The site on the DUF1840 domain-containing protein from Vibrio poses a mixed chemical problem. A binder must satisfy the backbone hydrogen bonds of an exposed strand, cover the nonpolar side chains along it, and accommodate charges of both signs nearby. Every structure and outcome described here is a computational prediction; none has been measured.

The target sequence is: MLVKFSCKSYSNIIMFHDIASHMLKMMGQSTNIPGVIEAEDVPSALEHLQQSLKHESDLPEIESFEDDEDVMGNAVSLKNRALPLIELLSAASRDKCDVMWDKE

The starting design, an 84-residue minibinder, is: SRERAYLLLEMESGEPLILFLEAPADDESGFREVREALRSIVRKHKITRAHVLAAADAESLADVVRDVLKSSGVPFPFQYIPLN

In silico complex, binder last:
Amino acid sequence: MLVKFSCKSYSNIIMFHDIASHMLKMMGQSTNIPGVIEAEDVPSALEHLQQSLKHESDLPEIESFEDDEDVMGNAVSLKNRALPLIELLSAASRDKCDVMWDKE
Amino acid sequence: SRERAYLLLEMESGEPLILFLEAPADDESGFREVREALRSIVRKHKITRAHVLAAADAESLADVVRDVLKSSGVPFPFQYIPLN
């Protein structure tokens, strides 16, 4: 199942349901679909998402003992997992619009 | 490990659509799900062009995406772009 995130000021973002549920948890939101974040609550949802991503990328991994500096790719991958959603929330926060999600 | 990619698509209306794709590495069923989801999106939203495929350590996923776009007749003039 695919989930769509939308607001008036950014492109719609589509992702798999399990990924969307994880993102919603990191935003401090209910994982019920459909849902909405009212405009006044968008800045705190963005902050919660960014804090959750920072915490998750700081977690030690067994494979952090790698000899190669390429281990940095995993941290980048976690950040990249949420990048478009961060941009959507940032645009909605700036333009004071609601953020919605629903089944695609 | 998981492969991840963002895909910036253009609908027939000219409006952009962002698709986030993820699959476990070397997971045939995960790649099959990505293939079917992308085909569904292309058809449902009448995708006319793909502008960007941005991925990190996602060569297999990128190949799946390129294969689906090619077989669906969706032009993809831009190259794979590594995410920062």

The binder's second strand pairs with the target backbone at Asn12 and Ile14. On one side, its first helix lies against target Leu2, Phe16 and Glu104; on the other, its first strand meets target Asn80, Arg81 and Pro84. Each mutant is made from, and compared with, the best design so far, called the parent.

## Mutant 1: E22D and L53E

Relative to the parent, E22D with L53E gives a predicted equivalent binder, and neither is kept. In the second strand, the shorter Asp22 still rests against target Ile19 but loses the salt bridge that Glu22 makes with target Arg81. Position 53, in the third strand, has no lasting target contact either way.

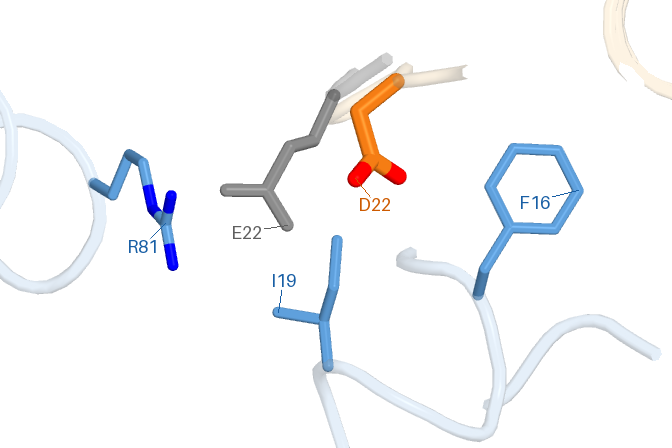
E22D, with the old side chain gray, the new one orange, and target Phe16, Ile19 and Arg81 blue. Only one of the repeated predictions is pictured each time, with dashes for its possible hydrogen bonds; the text counts only contacts that most of the models share.

## Mutant 2: R2I

R2I is predicted to leave the binder far less able to bind the target. Neither side chain at this first-strand position makes sustained contact with the target. Binder Pro16 loses its contact with target Ser11, but that hardly explains so large a decline.

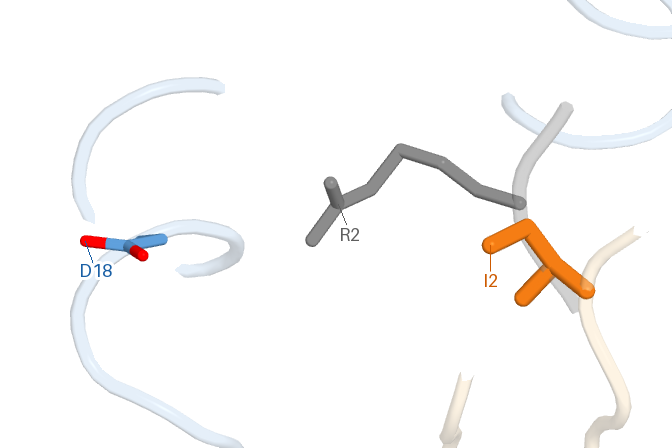
R2I, shown with target Asp18.

## Mutant 3: L19H and E33W

With L19H and E33W present, the binder's hold is expected to loosen greatly. In the parent, strand residue Leu19 covers target Ile14 and helix residue Glu33 lies against target Phe16; the mutant cannot be placed reliably. A polar ring on a nonpolar patch or the bulk of tryptophan could be responsible.

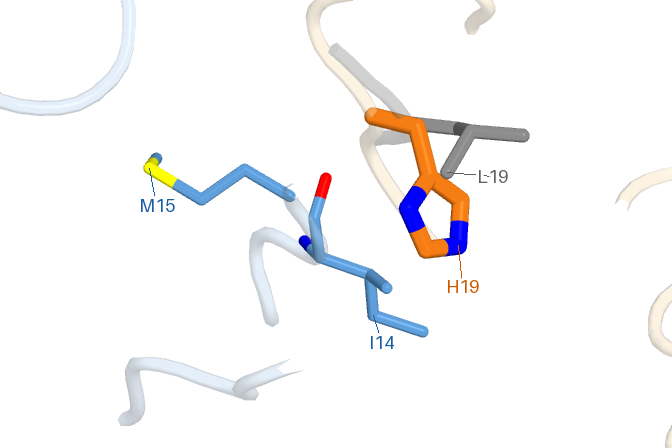
L19H laid onto the parent's pose, with target Ile14 and Met15.

## Mutant 4: F20L and K44E

For F20L with K44E, the prediction is much worse binding. Leu20 keeps the strand's backbone hydrogen bond to target Ile14 and its contact with Met15, but trades target Ile19 and Arg81 for Ile13 and Pro84. In the helix, Glu44 replaces a salt bridge and hydrogen bond to target Glu104 with a nearby like charge. Repulsion is plausible, although the two effects are not separated.

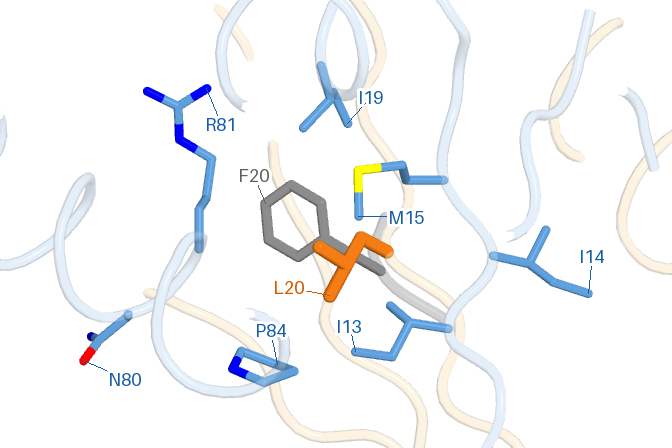
F20L among target Ile13, Ile14, Met15, Ile19, Arg81 and Pro84.

## Mutant 5: I18Y

I18Y makes the design a far poorer predicted binder than the parent. Tyr18 retains the strand pairing and the contacts with target Tyr10, Ser11, Ile13 and Pro84. Nearby, binder Phe20 gains contact with target Ile13 and Pro84, while binder Tyr6 loses Pro84. The larger ring may disturb how its neighbours sit.

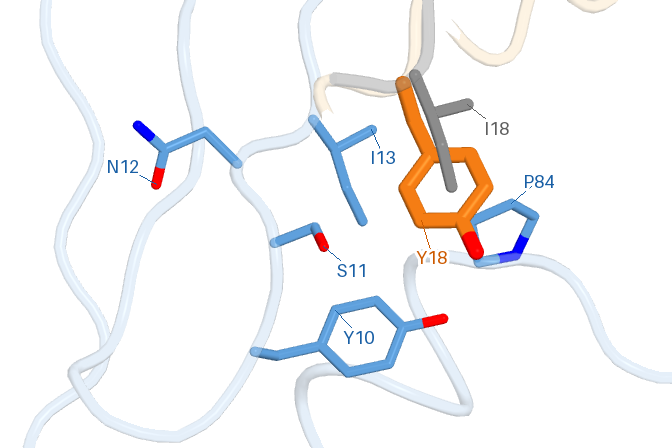
I18Y, with the parent laid onto the new pose, beside target Tyr10, Ser11, Ile13 and Pro84.

## Mutant 6: Y6K and I41F

Y6K and I41F are expected to leave the binder much less able to bind, and no dependable complex emerges. Lysine removes the tyrosine that hydrogen-bonds to the backbone of target Asn80 and Arg81. Phenylalanine enlarges a helix residue already touching target Leu2, Ile14 and Glu104. Lost bonds, crowding or both may be at fault.

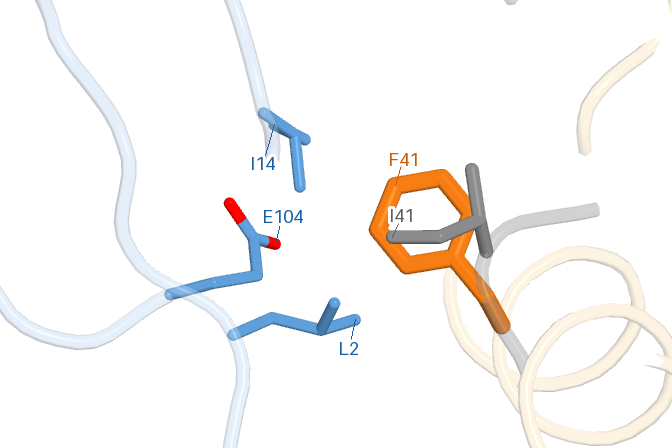
I41F laid onto the parent's pose, with target Leu2, Ile14 and Glu104.

## Mutant 7: E22K and N84S

With E22K and N84S, the modelled hold loosens sharply, and the binder's placement becomes uncertain. Lys22 puts a positive charge where glutamate paired with target Arg81, whereas the terminal Asn84 only grazes target Val76 and Asn80 in the parent. Charge reversal is a reasonable suspect, but is not tested alone.

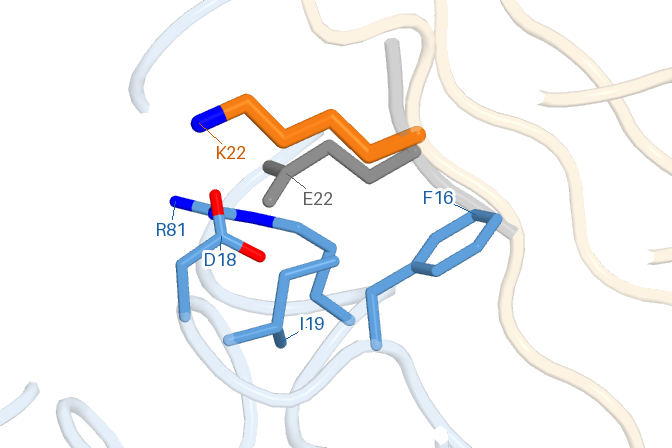
E22K with target Phe16, Asp18, Ile19 and Arg81.

## Mutant 8: I41H

The forecast for I41H is much worse binding. Ile41 sits against target Leu2, Ile14 and Glu104, and with histidine there the binder finds no well-defined position. A rigid, polar ring probably fits this largely aliphatic spot poorly.

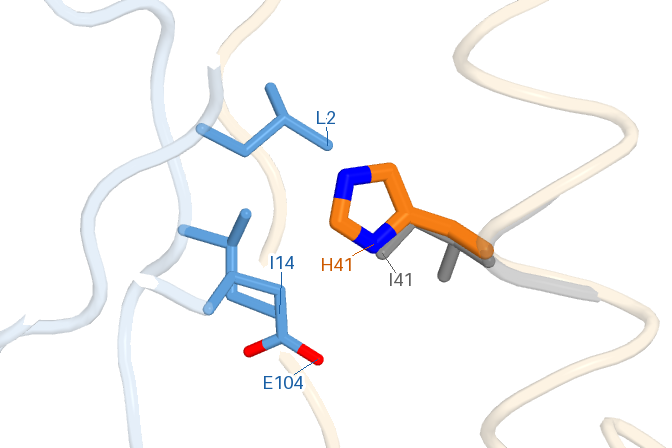
I41H laid onto the parent's pose, with target Leu2, Ile14 and Glu104.

## Mutant 9: K44H

Relative to the parent, K44H yields a far poorer binder in the prediction. Lys44 forms a salt bridge with target Glu104 and a hydrogen bond to its backbone, whereas His44 scarcely reaches it. Binder Glu22 also loses its bridge to target Arg81. Histidine, shorter and mostly neutral, seems to lack the necessary reach and charge.

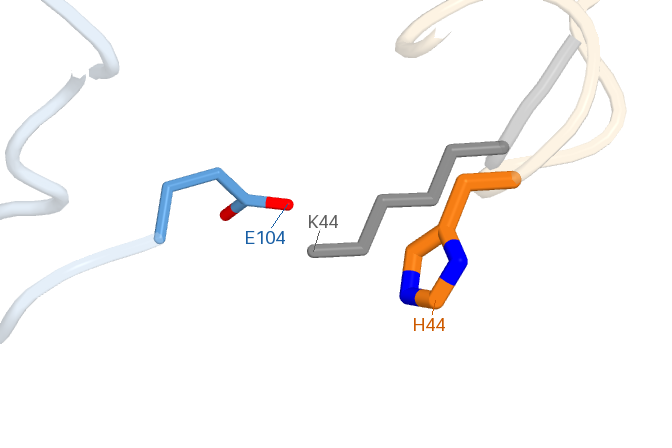
K44H beside target Glu104.

## Mutant 10: L17F

L17F is computed to leave the binder far less able to bind. Leu17, in the pairing strand, nestles against target Asn12 and Ile14, but the mutant has no trustworthy bound arrangement. The wider ring may keep the strands from closing together. The starting design remains the parent.

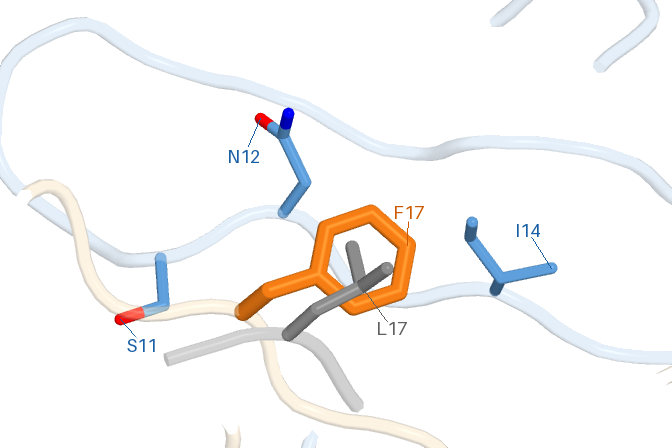
L17F with target Ser11, Asn12 and Ile14.

## Mutant 11: I41V

With I41V present, the binder's hold is predicted to tighten, and this mutant becomes the parent. Valine gives up isoleucine's packing against target Leu2, Ile14 and Glu104, merely brushing Leu2, so added contact does not explain the gain. Given the poor showing of both ring-bearing mutants here, a smaller side chain may let the helix settle more comfortably.

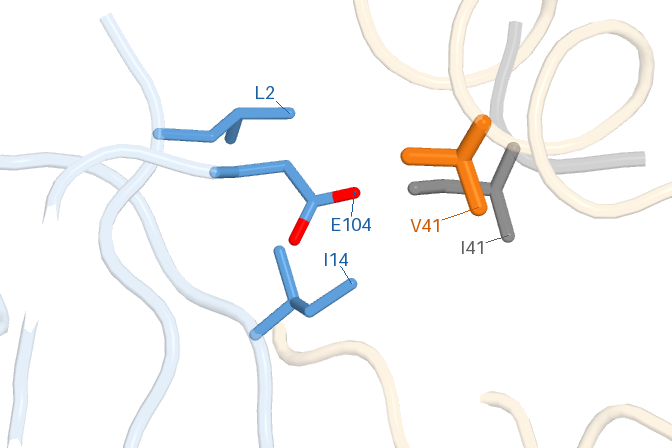
I41V with target Leu2, Ile14 and Glu104.

## Mutant 12: N84E

For N84E, the expectation is no real change in binding, and the parent stands. Asn84 has no persistent target contact in this parent, and Glu84 only skims target Val76. The binder's last residue appears peripheral.

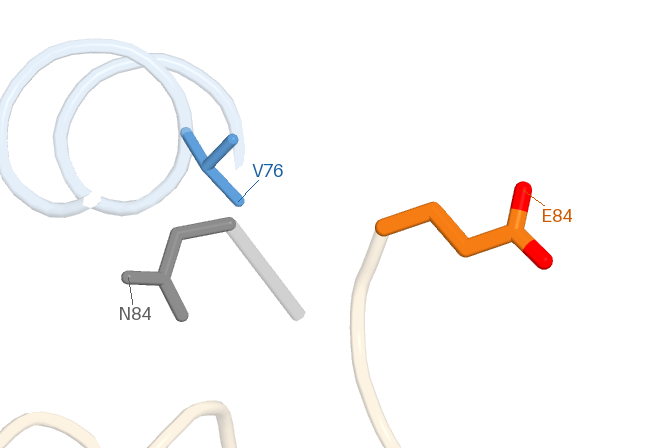
N84E near target Val76, with the parent laid onto the new pose.

## Mutant 13: K44Q

K44Q makes the design a poorer predicted binder than its parent. Gln44 keeps only a glancing contact with target Glu104, without the salt bridge or hydrogen bond, and binder Tyr6 loses its bonds to the backbone of target Asn80 and Arg81. Together with the glutamate and histidine mutants, this suggests that positive charge matters at position 44.

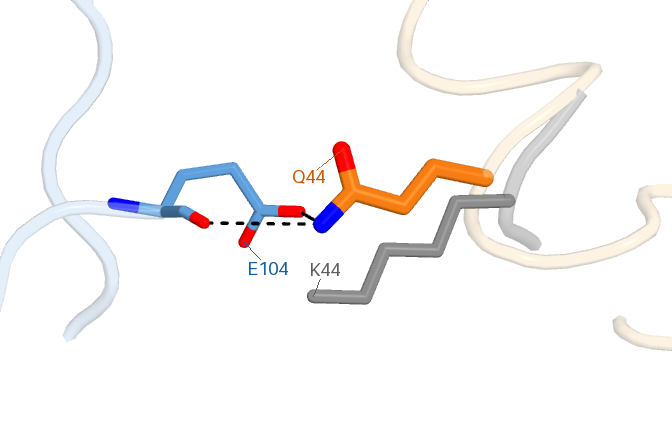
K44Q beside target Glu104.

## Mutant 14: R4Y

R4Y is expected to leave the binder better able to bind, and it joins I41V in the parent. Arg4, in the first strand, holds a positive charge close to target Arg81. Tyr4 instead lies against target Asn80 and hydrogen-bonds to it. Relief of repulsion and the new bond may both contribute.

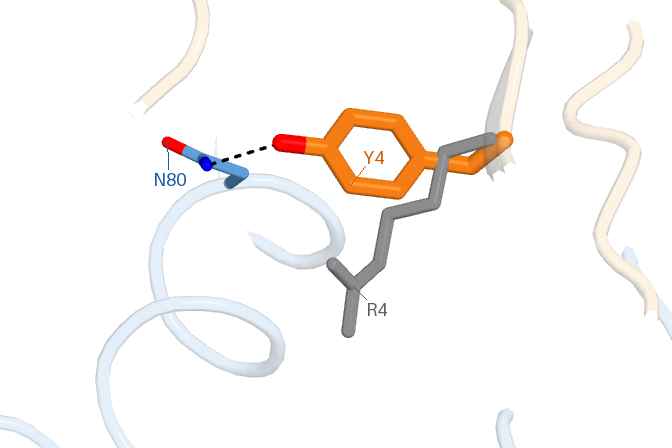
R4Y beside target Asn80, with the parent laid onto the new pose.

## Mutant 15: Y6I and E22D

With Y6I and E22D, the computed hold stays about the same, and neither is carried forward. Ile6 loses tyrosine's hydrogen bond to the backbone of target Asn80 and most of its contact with Pro84. Asp22 preserves the salt bridge to target Arg81 and adds contact with Ile19. Tyr6 may be dispensable now that binder Tyr4 engages Asn80, or the two mutations may offset each other.

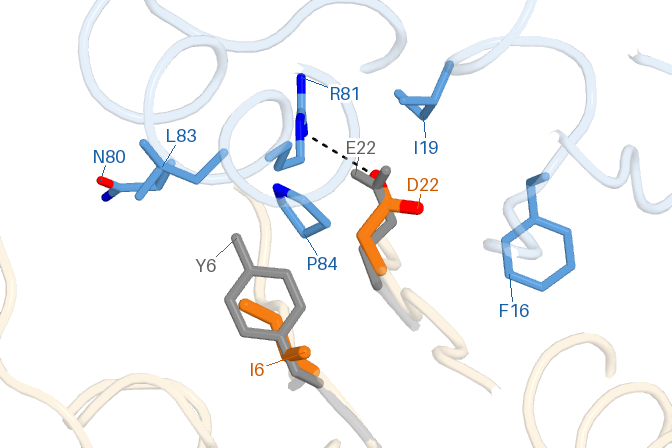
Y6I and E22D with target Phe16, Ile19, Asn80, Arg81 and Pro84.

## Mutant 16: E33D

E33D is predicted to bring little change in binding and is not kept. Glu33 leans on target Phe16, which the shorter aspartate hardly reaches. That contact seems to contribute little when the side chain is acidic.

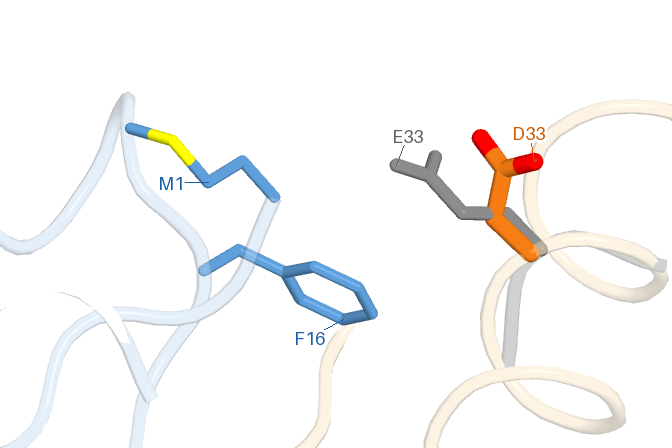
E33D with target Met1 and Phe16.

## Mutant 17: R2I and E33R

Relative to the parent, R2I with E33R gives a better predicted binder, and both are carried forward. In this parent Arg2 lies near the like charge of target Arg81, and Ile2 replaces that encounter with packing against the same residue. Arg33 maintains the contact with target Phe16 and adds a salt bridge to target Asp18. Neither mutation can be credited alone. R2I was strongly unfavorable in the starting design, where position 2 made no lasting contact, so its effect probably depends on the surrounding sequence.

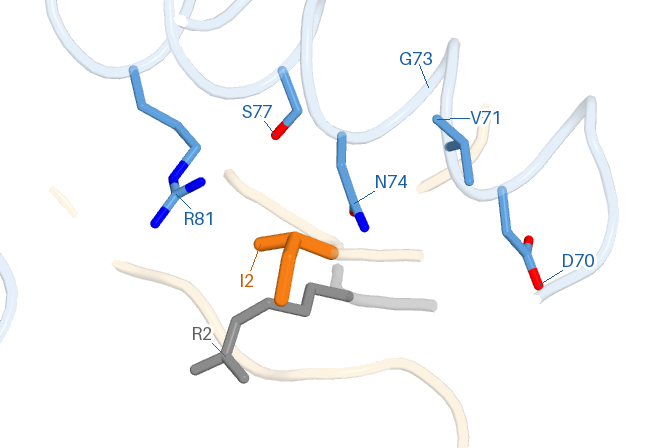
R2I with target Asp70, Val71, Asn74, Ser77 and Arg81.

## Mutant 18: L17I and F20V

L17I and F20V are modelled as leaving the binder less able to bind, so the parent stands. Ile17 retains only faint contact with target Asn12 and Ile14. Val20 keeps the backbone bond to Ile14 but exchanges target Met15 and Arg81 for Pro84. Binder Pro16 and Ile18 lose their packing against target Ser11 and Ile13, respectively, and binder Leu83 loses its backbone hydrogen bond to target Asn80. Although β-branched residues generally suit strands, these apparently match the target surface less well.

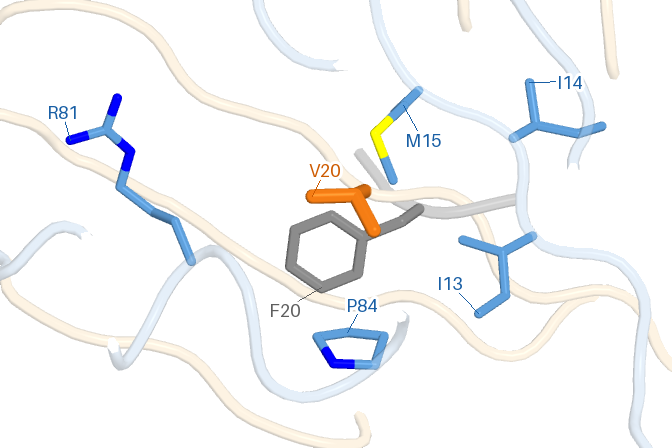
F20V with target Ile13, Ile14, Met15, Arg81 and Pro84.

## Mutant 19: R33M

With R33M present, the binder's hold is expected to stay much as it is, and Arg33 is retained. Met33 still covers target Phe16, but the salt bridge to target Asp18 disappears, as does the bond from binder Leu83 to target Asn80. The bridge therefore looks inessential, and a long side chain over Phe16 may suffice.

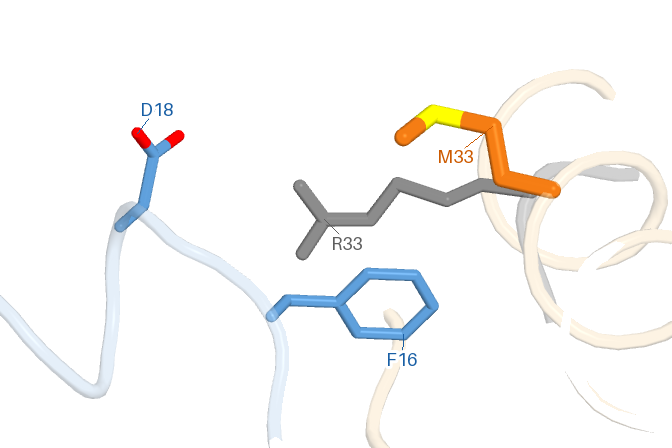
R33M with target Phe16 and Asp18.

## What the target asks of a binder

The best design overall is mutant 17, which carries R2I, R4Y, E33R and I41V. It is predicted to bind far better than the starting design, and its interface is modelled with confidence.

Its sequence is: SIEYAYLLLEMESGEPLILFLEAPADDESGFRRVREALRSVVRKHKITRAHVLAAADAESLADVVRDVLKSSGVPFPFQYIPLN

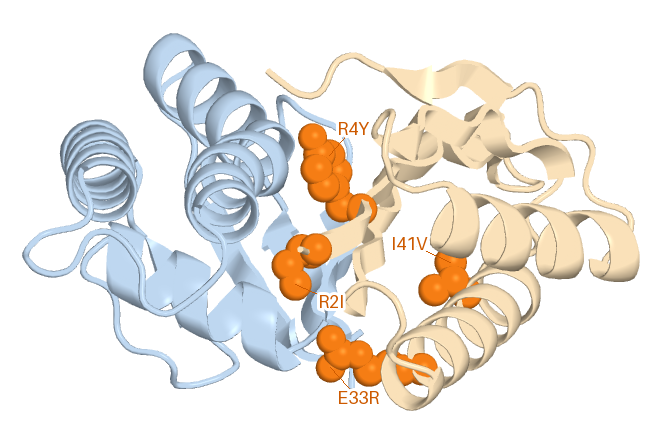
The whole final complex, with the target pale blue, the binder pale orange and the side chains that differ from the start as orange spheres.

The predictions favor an interface built on strand pairing, with binder Ile18 and Phe20 bonded to the target backbone at Asn12 and Ile14. The preferred side chains are aliphatic at Leu17, Ile18 and Leu19, and aromatic at Phe20, which spans target Met15 and Arg81. Every mutant that alters this stretch fares worse, although only the aromatic replacements at positions 17 and 18 are tested alone.

Along the binder's helix, the predictions favor a small nonpolar residue at position 41 and lysine at position 44 to pair with target Glu104. Rings at the former and loss of positive charge at the latter are best avoided. Binder Val34 and Ala37 cover target Phe16 together with position 33, where arginine and methionine serve about equally.

Around target Asn80 and Arg81, the favored design has a hydrogen-bonding tyrosine at binder position 4, an acid of either length at position 22 and, in this setting, isoleucine at position 2. Positions 6 and 84 tolerate some change. On the whole, the predictions favor keeping positive charge away from target Arg81 while supplying it to Glu104, and preserving the close nonpolar fit between them.